# An antibody Fv against a PucR family transcriptional regulator

The binder covered a largely helical surface of a PucR family transcriptional regulator from an Acidimicrobiia bacterium. Charged residues lined much of this site, which also took in two loops, one bearing an aspartate and the other phenylalanine, valine and histidine.

Target sequence: MLGGIIEYDERKDGRLLETLRVYFEANCSQQDAADQLFVHHKTVRYRLTRIEELSGLDLSKHEDRINLDLALKVQSVMDVLAAGV

Starting Fv: VH: EVQLVESGGGLVQPGGSLRLSCAASGYTFSTYYMNWVRQAPGKGLEWVGRIEIDVGFAQYSGKFKGRFTISADTSKNTAYLQMNSLRAEDTAVYYCARGRGEFSMSLAVWGQGTLVTVSS VL: DIQMTQSPSSLSASVGDRVTITCRSSQSLLSRVGINYLEWYQQKPGKAPKLLIYKASRLESGVPSRFSGSGSGTDFTLTISSLQPEDFATYYCFQSLQLPQTFGQGTKVEIK

Co-folded model of the target and the binder:
């Protein structure tokens, strides 16, 4: 689910995963996410569109937002385990 | 091949104004961020600011806010740095630089620079 | 603003030497997603800078494998495993985590 986003960010020095995390932390407000990311809100919208393309999910759908947010939380647990165990 | 070419540098008196150009080729100009970076003679590199060209949104180091303006003309594939109220400390080589990808903040492609000299 | 401090400011070395340059940031460069937004640039006299390393440890395309980056958080290292004649230059670290983006003061590597 996140694999395409992670590969894009690694290959292109991108910021998609960070943008998605900040977007969910900002209660799905593109403007509030843009403020925290130091970009225009349209840039957040473009990044979210790219996230949809790479994940195959639709952020306008509640179920897909839940699935992506859960995937981010799982990824965070996996990153902690890789660093500490 | 991706190229950036700066122009418009020269000698200017303190208090004067100058507009630098950064002509871009070899890629889709509007989909990348453009940065300006300067280097005073014998000194290190200093980030000036960035424009998100597609939306026309520029941000600056606070040191330059109010005196420098970054803009772009997508019909000419050219970014600009407008410098006003110039001071001797603004004497530097000015570079434009583009990121690795559409959303990258790294400085992967650079022009050769243009010299601005502010002297009375 | 995030201050970036390099050490040493200059060094002299011979061809074949292992060279290590450090960069310390005044704040952590580790993002919300576990990525260090720290880059290394090389600049030769009269030339534009060249990107060597991004995300602290990723080698830019076309950069020789003798260059490597390491570190996390506030402490980062650029290593040249076997110095070549073309590597005599000034090296800069750079943070791209937050605005304003900032460079270190540079490290000049000279031939002994």
């Amino acid at each position: 689910m996140l694999g395409g986003i992670i590969e894009y960010d690694e290959r292109k020095d991108g910021r998609l995963l960070e943008t998605l995390r900040v977007y969910f932390e900002a209660n799905c407000s593109q403007q509030d996410a843009a403020d925290q990311l130091f970009v225009h809100h349209k840039t957040v919208r473009y990044r979210l569109t790219r996230i949809e393309e790479l994940s195959g999910l639709d952020l306008s759908k509640h179920e897909d937002r839940i699935n992506l947010d859960l995937a981010l939380k799982v990824q965070s647990v996996m990153d902690v385990l890789a660093a500490g165990v | 091949e991706v190229q950036l070419v700066e122009s418009g540098g020269g000698l200017v008196q303190p208090g004067g104004s100058l507009r630098l150009s950064c002509a871009a080729s070899g890629y889709t100009f509007s989909t990348y961020y453009m940065n300006w970076v300067r280097q005073a003679p014998g000194k290190g590199l200093e980030w000036v600011g960035r424009i998100e060209i597609d939306v026309g949104f520029a941000q600056y180091s606070g040191k330059f806010k109010g005196r420098f303006t970054i803009s772009a003309d997508t019909s000419k594939n050219t970014a600009y740095l407008q410098m006003n109220s110039l001071r001797a400390e603004d004497t530097a080589v000015y570079y434009c630089a583009r990121g690795r990808g559409e959303f990258s903040m790294s400085l992967a492609v650079w022009g050769q620079g243009t010299l601005v000299t502010v002297s009375s | 603003d995030i201050q970036m401090t390099q050490s040493p400011s200059s060094l002299s070395a011979s061809v074949g030497d292992r060279v290590t340059i450090t960069c310390r940031s005044s704040q952590s460069l580790l993002s919300r997603v576990g990525i260090n937004y720290l880059e290394w640039y090389q600049q030769k006299p009269g030339k534009a800078p060249k990107l060597l390393i991004y995300k602290a440890s990723r080698l830019e395309s076309g950069v020789p494998s003798r260059f490597s980056g390491s570190g996390s958080g506030t402490d980062f290292t650029l290593t040249i495993s076997s110095l070549q004649p073309e590597d005599f230059a000034t090296y800069y670290c750079f943070q791209s985590l937050q605005l304003p983006q900032t460079f270190g003061q540079g490290t000049k590597v000279e031939i002994k």

All structures and binding outcomes were computed, and none was measured. Binder residues are marked VH or VL and numbered sequentially along each chain; unmarked residues belong to the target. Each variant was made from the current lead, initially the starting Fv, and compared with it.

## The heavy-chain loops and their neighbours

With VH Gln59 to Tyr and VH Ser104 to Tyr, predicted binding strongly favoured the current lead. VH Ser104 had hydrogen-bonded to Asp13, while VH Gln59 only grazed Phe38 and Val39. The variant could not be placed reliably, leaving crowding by either ring a conjecture.

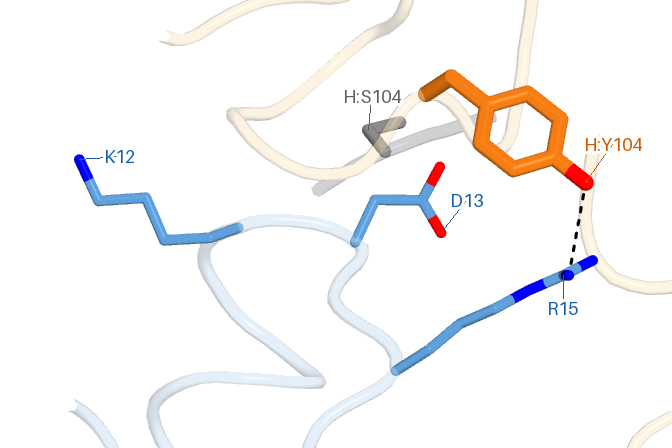
VH Ser104 to Tyr near Lys12, Asp13 and Arg15, with the old side chain gray, the new one orange and target residues blue. These views use one predicted model apiece and draw its polar contacts as dashes; the text counts only contacts that most of the models share.

The outcome of VH Phe103 to Gln for predicted engagement was an improvement, and this variant became the lead. The ring had rested against Tyr8, Leu16, Arg47 and Arg50. Glutamine instead hydrogen-bonded to Arg47, suggesting that an amide suited this charged patch. VH Arg100 and VL Lys55 also gained salt bridges to Asp13.

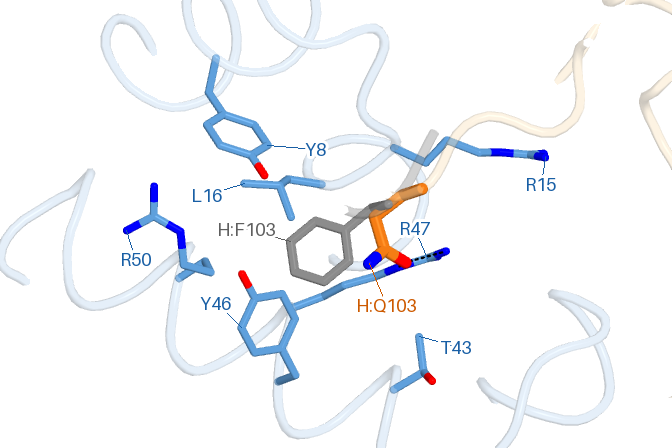
VH Phe103 to Gln beside Tyr8, Leu16, Arg47 and Arg50.

Carrying VH Glu52 to Asp and VL Arg32 to Ser, the Fv was predicted to bind more weakly. Aspartate kept the hydrogen bond to Thr43 but lost Val39 and the His40 backbone. Serine gave up a salt bridge to Glu25 and a hydrogen bond to Gln36. Either shortening could have been responsible.

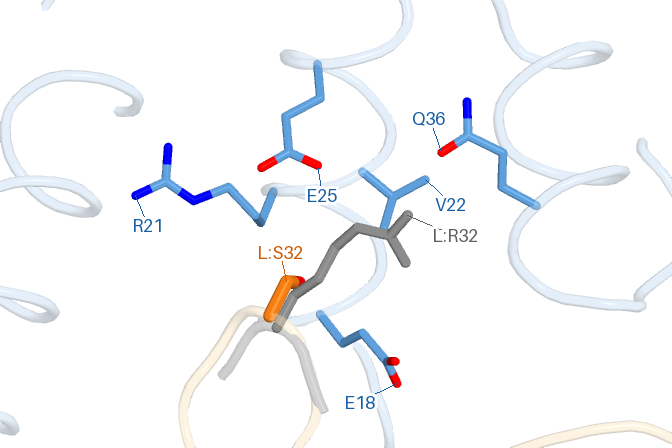
VL Arg32 to Ser near Val22, Glu25 and Gln36.

VH Ser106 to Arg tied with the current lead in predicted binding and was not retained. Serine had hardly reached Asp13, whereas arginine formed a salt bridge with it. However, VH Arg100 lost its own bridge there, so one cation apparently just replaced another.

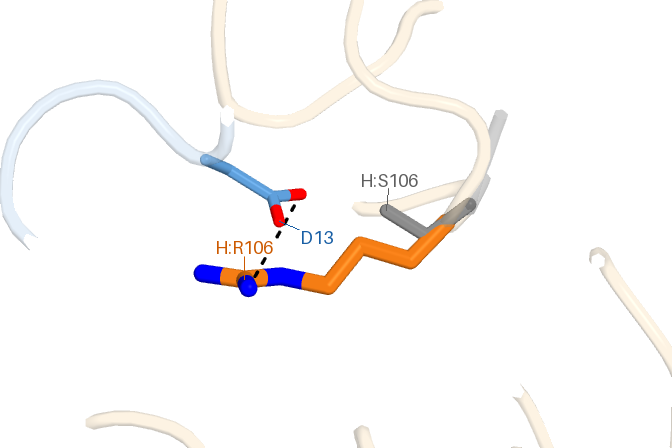
VH Ser106 to Arg beside Asp13.

## CDR-L3 and CDR-H3

For VL Ser96 to Arg with VL Leu97 to Phe, the modelled result was a loss. Both original residues had only skirted Arg15, and the phenylalanine remained peripheral. The arginine bridged to Asp13, again as VH Arg100 let go, and bonded to Arg15 through the backbone, but may have been penalised by that residue's like charge.

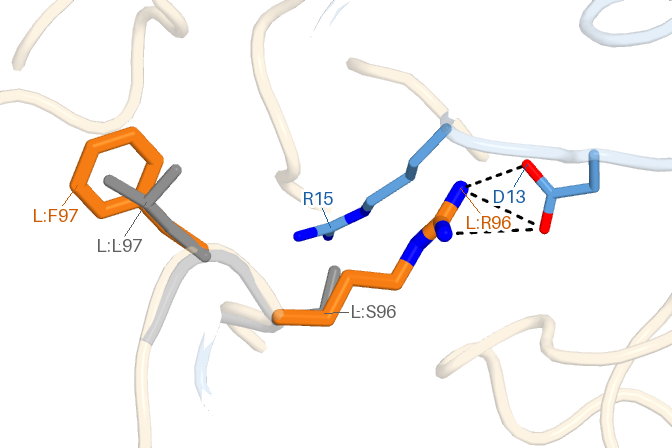
VL Ser96 to Arg and VL Leu97 to Phe near Asp13 and Arg15.

With VH Met105 to Asn and VL Leu99 to Pro, the Fv was expected to bind more strongly, and both mutations were carried forward. Asparagine largely gave up methionine's contact with Arg15, proline lay against Phe38 as leucine had, and VH Gln103 gained contact with Tyr46. Proline may have stiffened CDR-L3, although neither mutation could be credited alone.

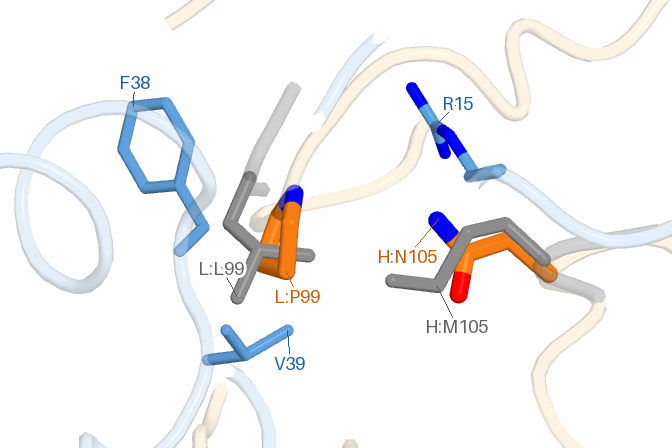
VH Met105 to Asn and VL Leu99 to Pro near Arg15, Phe38 and Val39.

Reverting VH Gln103 to Phe gave the current lead a large predicted advantage. The ring touched Leu16, Tyr46 and Arg47 but could not keep the hydrogen bond to Arg47. New bonds from VH Glu102 to Tyr8 and Arg50 did not compensate, reinforcing the case for a polar side chain at VH 103.

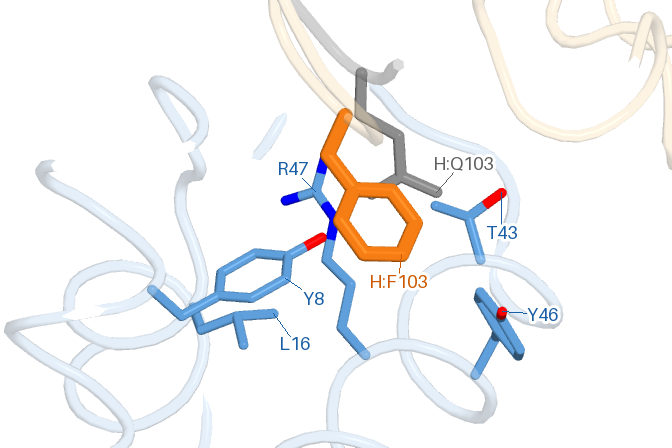
VH Gln103 to Phe among Leu16, Tyr46 and Arg47.

Together, VH Ser106 to Thr and VL Leu30 to Ile improved predicted engagement, and this variant took over as lead. Threonine, like serine, only brushed Asp13, and neither residue at VL 30 touched the target consistently. The contacts did not explain the gain.

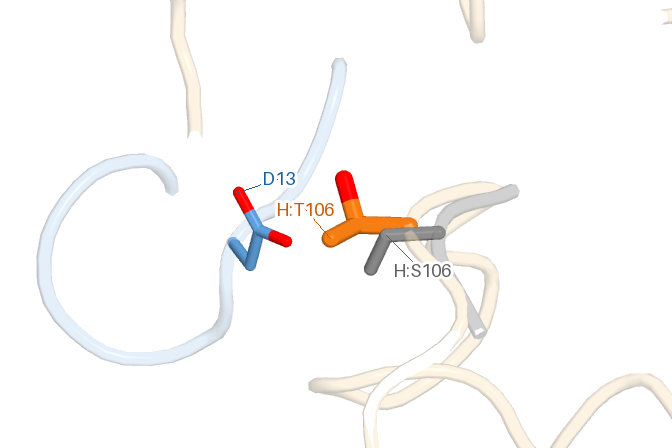
VH Ser106 to Thr near Asp13.

## Around Lys12, Asp13 and Glu18

Bearing VH Glu102 to Leu and VL Val33 to Thr, the Fv was a weaker binder in the prediction. Leucine met Lys12 and bonded to it backbone to backbone, where glutamate had made little contact. Threonine kept Leu17 and Glu18 but lost Arg21, possibly because its hydroxyl fitted this helix face less well than valine's methyl.

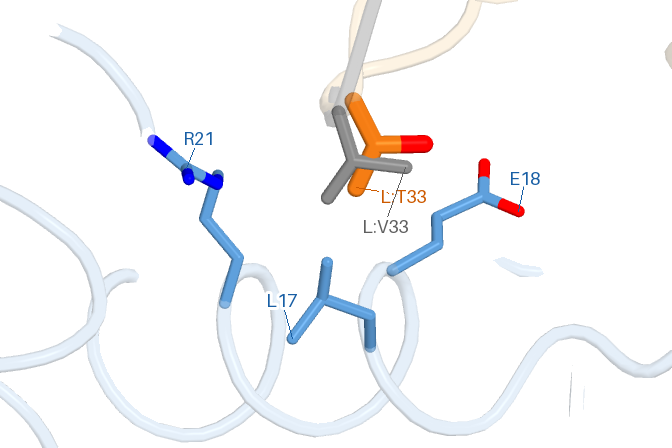
VL Val33 to Thr against Leu17, Glu18 and Arg21.

VL Ser31 to Leu with VL Ser96 to Arg left the current lead far ahead in computed binding. Leucine made fuller contact with Glu18, and arginine exchanged a backbone bond to Arg15 for a bridge to Asp13. Hydrogen bonds from VH Arg50 to Phe38, VH Gln103 to Arg47 and VL Leu97 to Arg15 disappeared, suggesting a wider shift in fit.

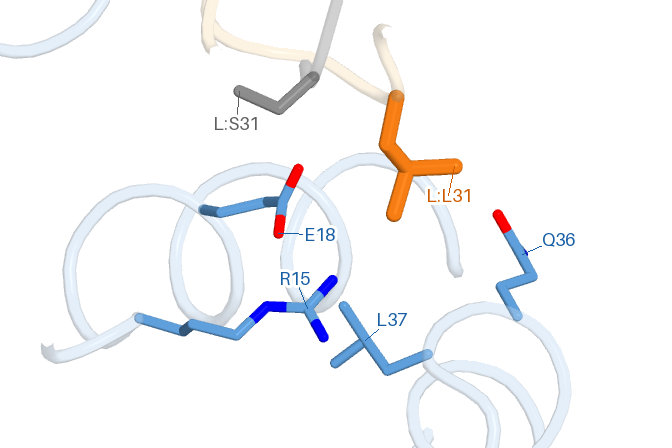
VL Ser31 to Leu near Arg15 and Glu18.

The effect of VH Phe57 to Gly and VH Gly101 to Ser on modelled engagement was a decline. Serine added a hydrogen bond to the Lys12 backbone, while VH Ser104 sat less closely against Asp13. Removing the ring left Val39 and His40 largely uncovered, plausibly the greater cost.

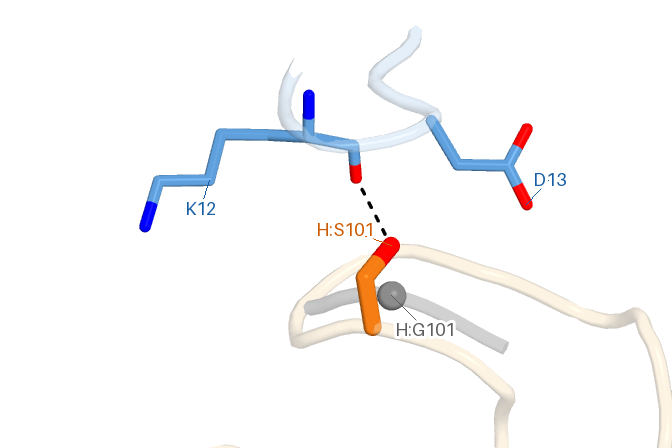
VH Gly101 to Ser beside Lys12 and Asp13.

With VH Glu102 to Phe and VH Ser104 to Met, the Fv was predicted to bind far more weakly. Phenylalanine engaged Lys12 as leucine had. Methionine still touched Asp13 but lacked the hydroxyl that had bonded to it, and CDR-L3 lost its backbone bonds to Arg15. Added nonpolar bulk seemed ill suited to this charged stretch.

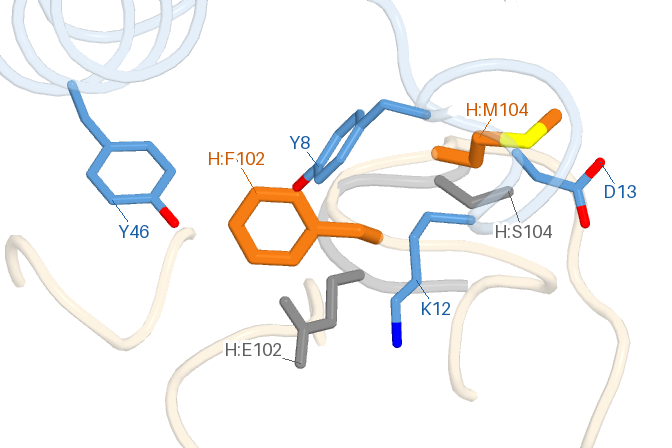
VH Glu102 to Phe and VH Ser104 to Met near Lys12 and Asp13.

## Around Phe38 and Arg15

For VL Pro99 to Tyr, the predicted advantage lay with the current lead. Both residues rested against Phe38, so contacts did not account for the difference. Proline's compactness or backbone restraint may have mattered.

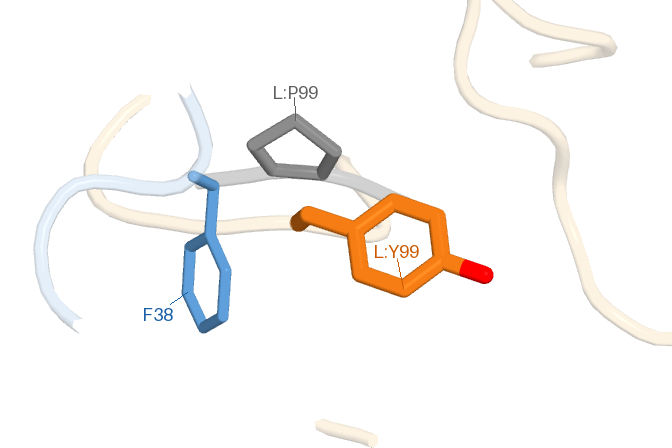
VL Pro99 to Tyr beside Phe38.

The computed outcome of VH Gln59 to Asp with VL Tyr37 to Thr was a large loss. VH 59 stayed marginal near Phe38. The tyrosine had lain against Arg15, a favourable pairing of ring and cation, whereas threonine appeared too short to reach the target. VL Leu97 also lost its backbone bond to Arg15.

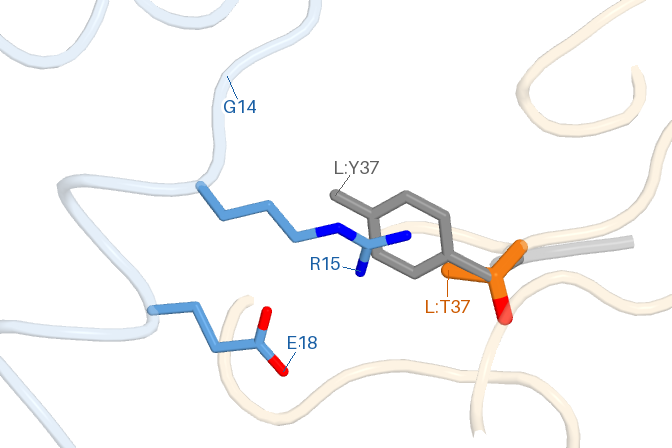
VL Tyr37 to Thr near Gly14, Arg15 and Glu18.

Carrying VH Gln103 to Phe and VL Pro99 to Leu, the Fv was expected to be a much weaker binder. Leucine preserved contact with Phe38, while phenylalanine touched Leu16 and Arg47 but forfeited Tyr46 and the hydrogen bond to Arg47. The VH reversion alone had been similarly costly, so leucine's share was unclear.

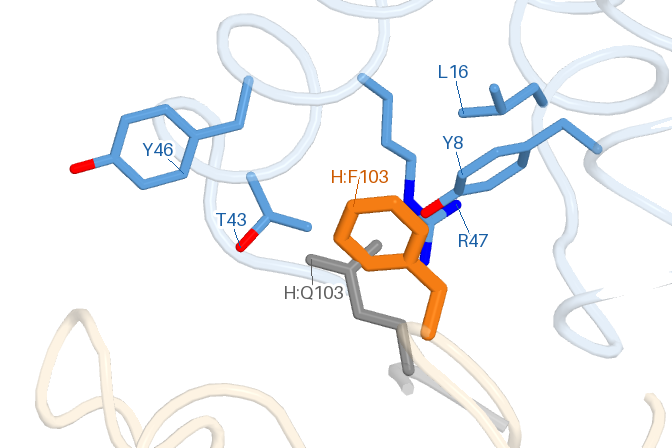
VH Gln103 to Phe near Leu16, Tyr46 and Arg47.

## The charged patches and the His40 loop

With VH Thr106 to Ile and VL Arg32 to Gln, predicted binding favoured the current lead. Isoleucine remained at the fringe of Asp13. Glutamine kept Glu18 and Val22 and added a backbone bond to Arg21, but lost Glu25 and Gln36. As with serine earlier, the missing salt bridge was a plausible cause.

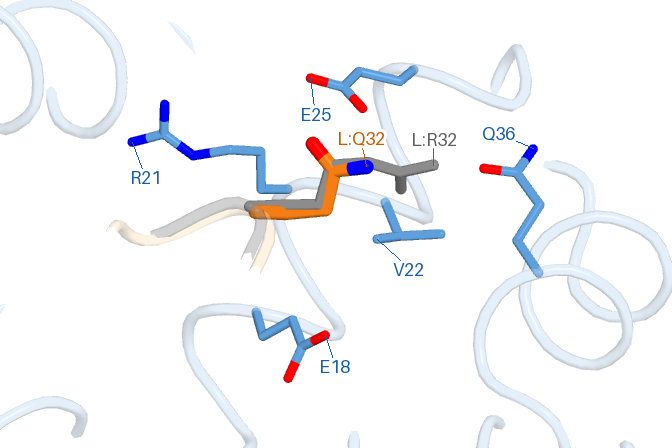
VL Arg32 to Gln near Arg21, Glu25 and Gln36.

Combining VH Val55 to Leu with VL Lys55 to Tyr sharply reduced modelled engagement. Leucine touched His40 and Lys42 as valine had. Tyrosine replaced lysine's salt bridge to Asp13 with a hydrogen bond. Although VH Arg100 took up a bridge there, bonds to the Phe38 backbone and from CDR-L3 to Arg15 were lost, suggesting a disturbed fit.

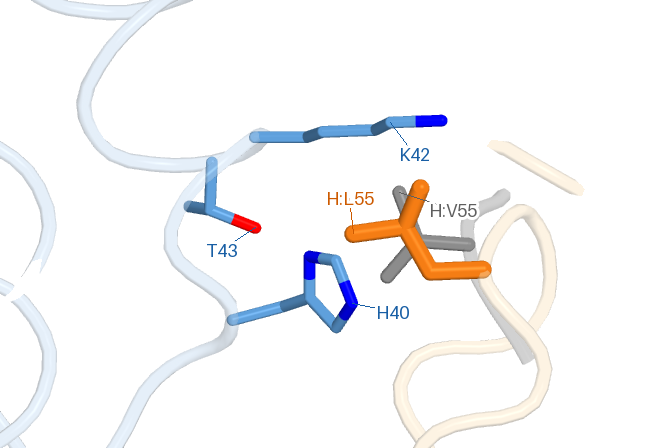
VH Val55 to Leu beside His40, Lys42 and Thr43.

## What the target favoured

The best design combined VH Gln103, VH Asn105, VH Thr106, VL Ile30 and VL Pro99. It was predicted to bind far better than the starting Fv, with a moderately confident interface.

Final Fv: VH: EVQLVESGGGLVQPGGSLRLSCAASGYTFSTYYMNWVRQAPGKGLEWVGRIEIDVGFAQYSGKFKGRFTISADTSKNTAYLQMNSLRAEDTAVYYCARGRGEQSNTLAVWGQGTLVTVSS VL: DIQMTQSPSSLSASVGDRVTITCRSSQSLISRVGINYLEWYQQKPGKAPKLLIYKASRLESGVPSRFSGSGSGTDFTLTISSLQPEDFATYYCFQSLQPPQTFGQGTKVEIK

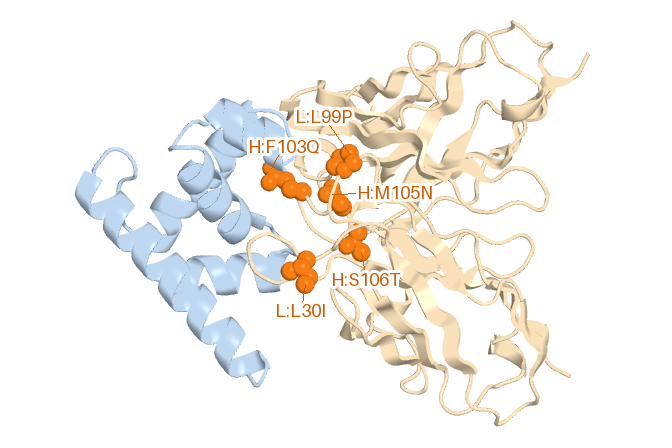
The final complex, with the target pale blue, the binder pale orange and side chains differing from the start as orange spheres.

The predictions most clearly favoured glutamine over phenylalanine at VH 103, hydrogen-bonding to Arg47, and proline over tyrosine at VL 99, beside Phe38. Evidence elsewhere came mainly from paired mutations and was less certain. It favoured a small hydroxyl at VH 104 and lysine at VL 55 for Asp13, arginine at VL 32 for Glu25 and Gln36, and valine at VL 33 against Leu17. Around Arg15, it favoured tyrosine at VL 37 and intact CDR-L3 backbone bonds. For Val39 and His40, it favoured a ring at VH 57 and the reach of glutamate at VH 52.

Extra arginines near Asp13 brought no predicted benefit. The changes to avoid, on these predictions, were bulky residues at VH 102 to 104, arginine at VL 96, and shortening the side chains that reached Glu25, Arg15 or His40.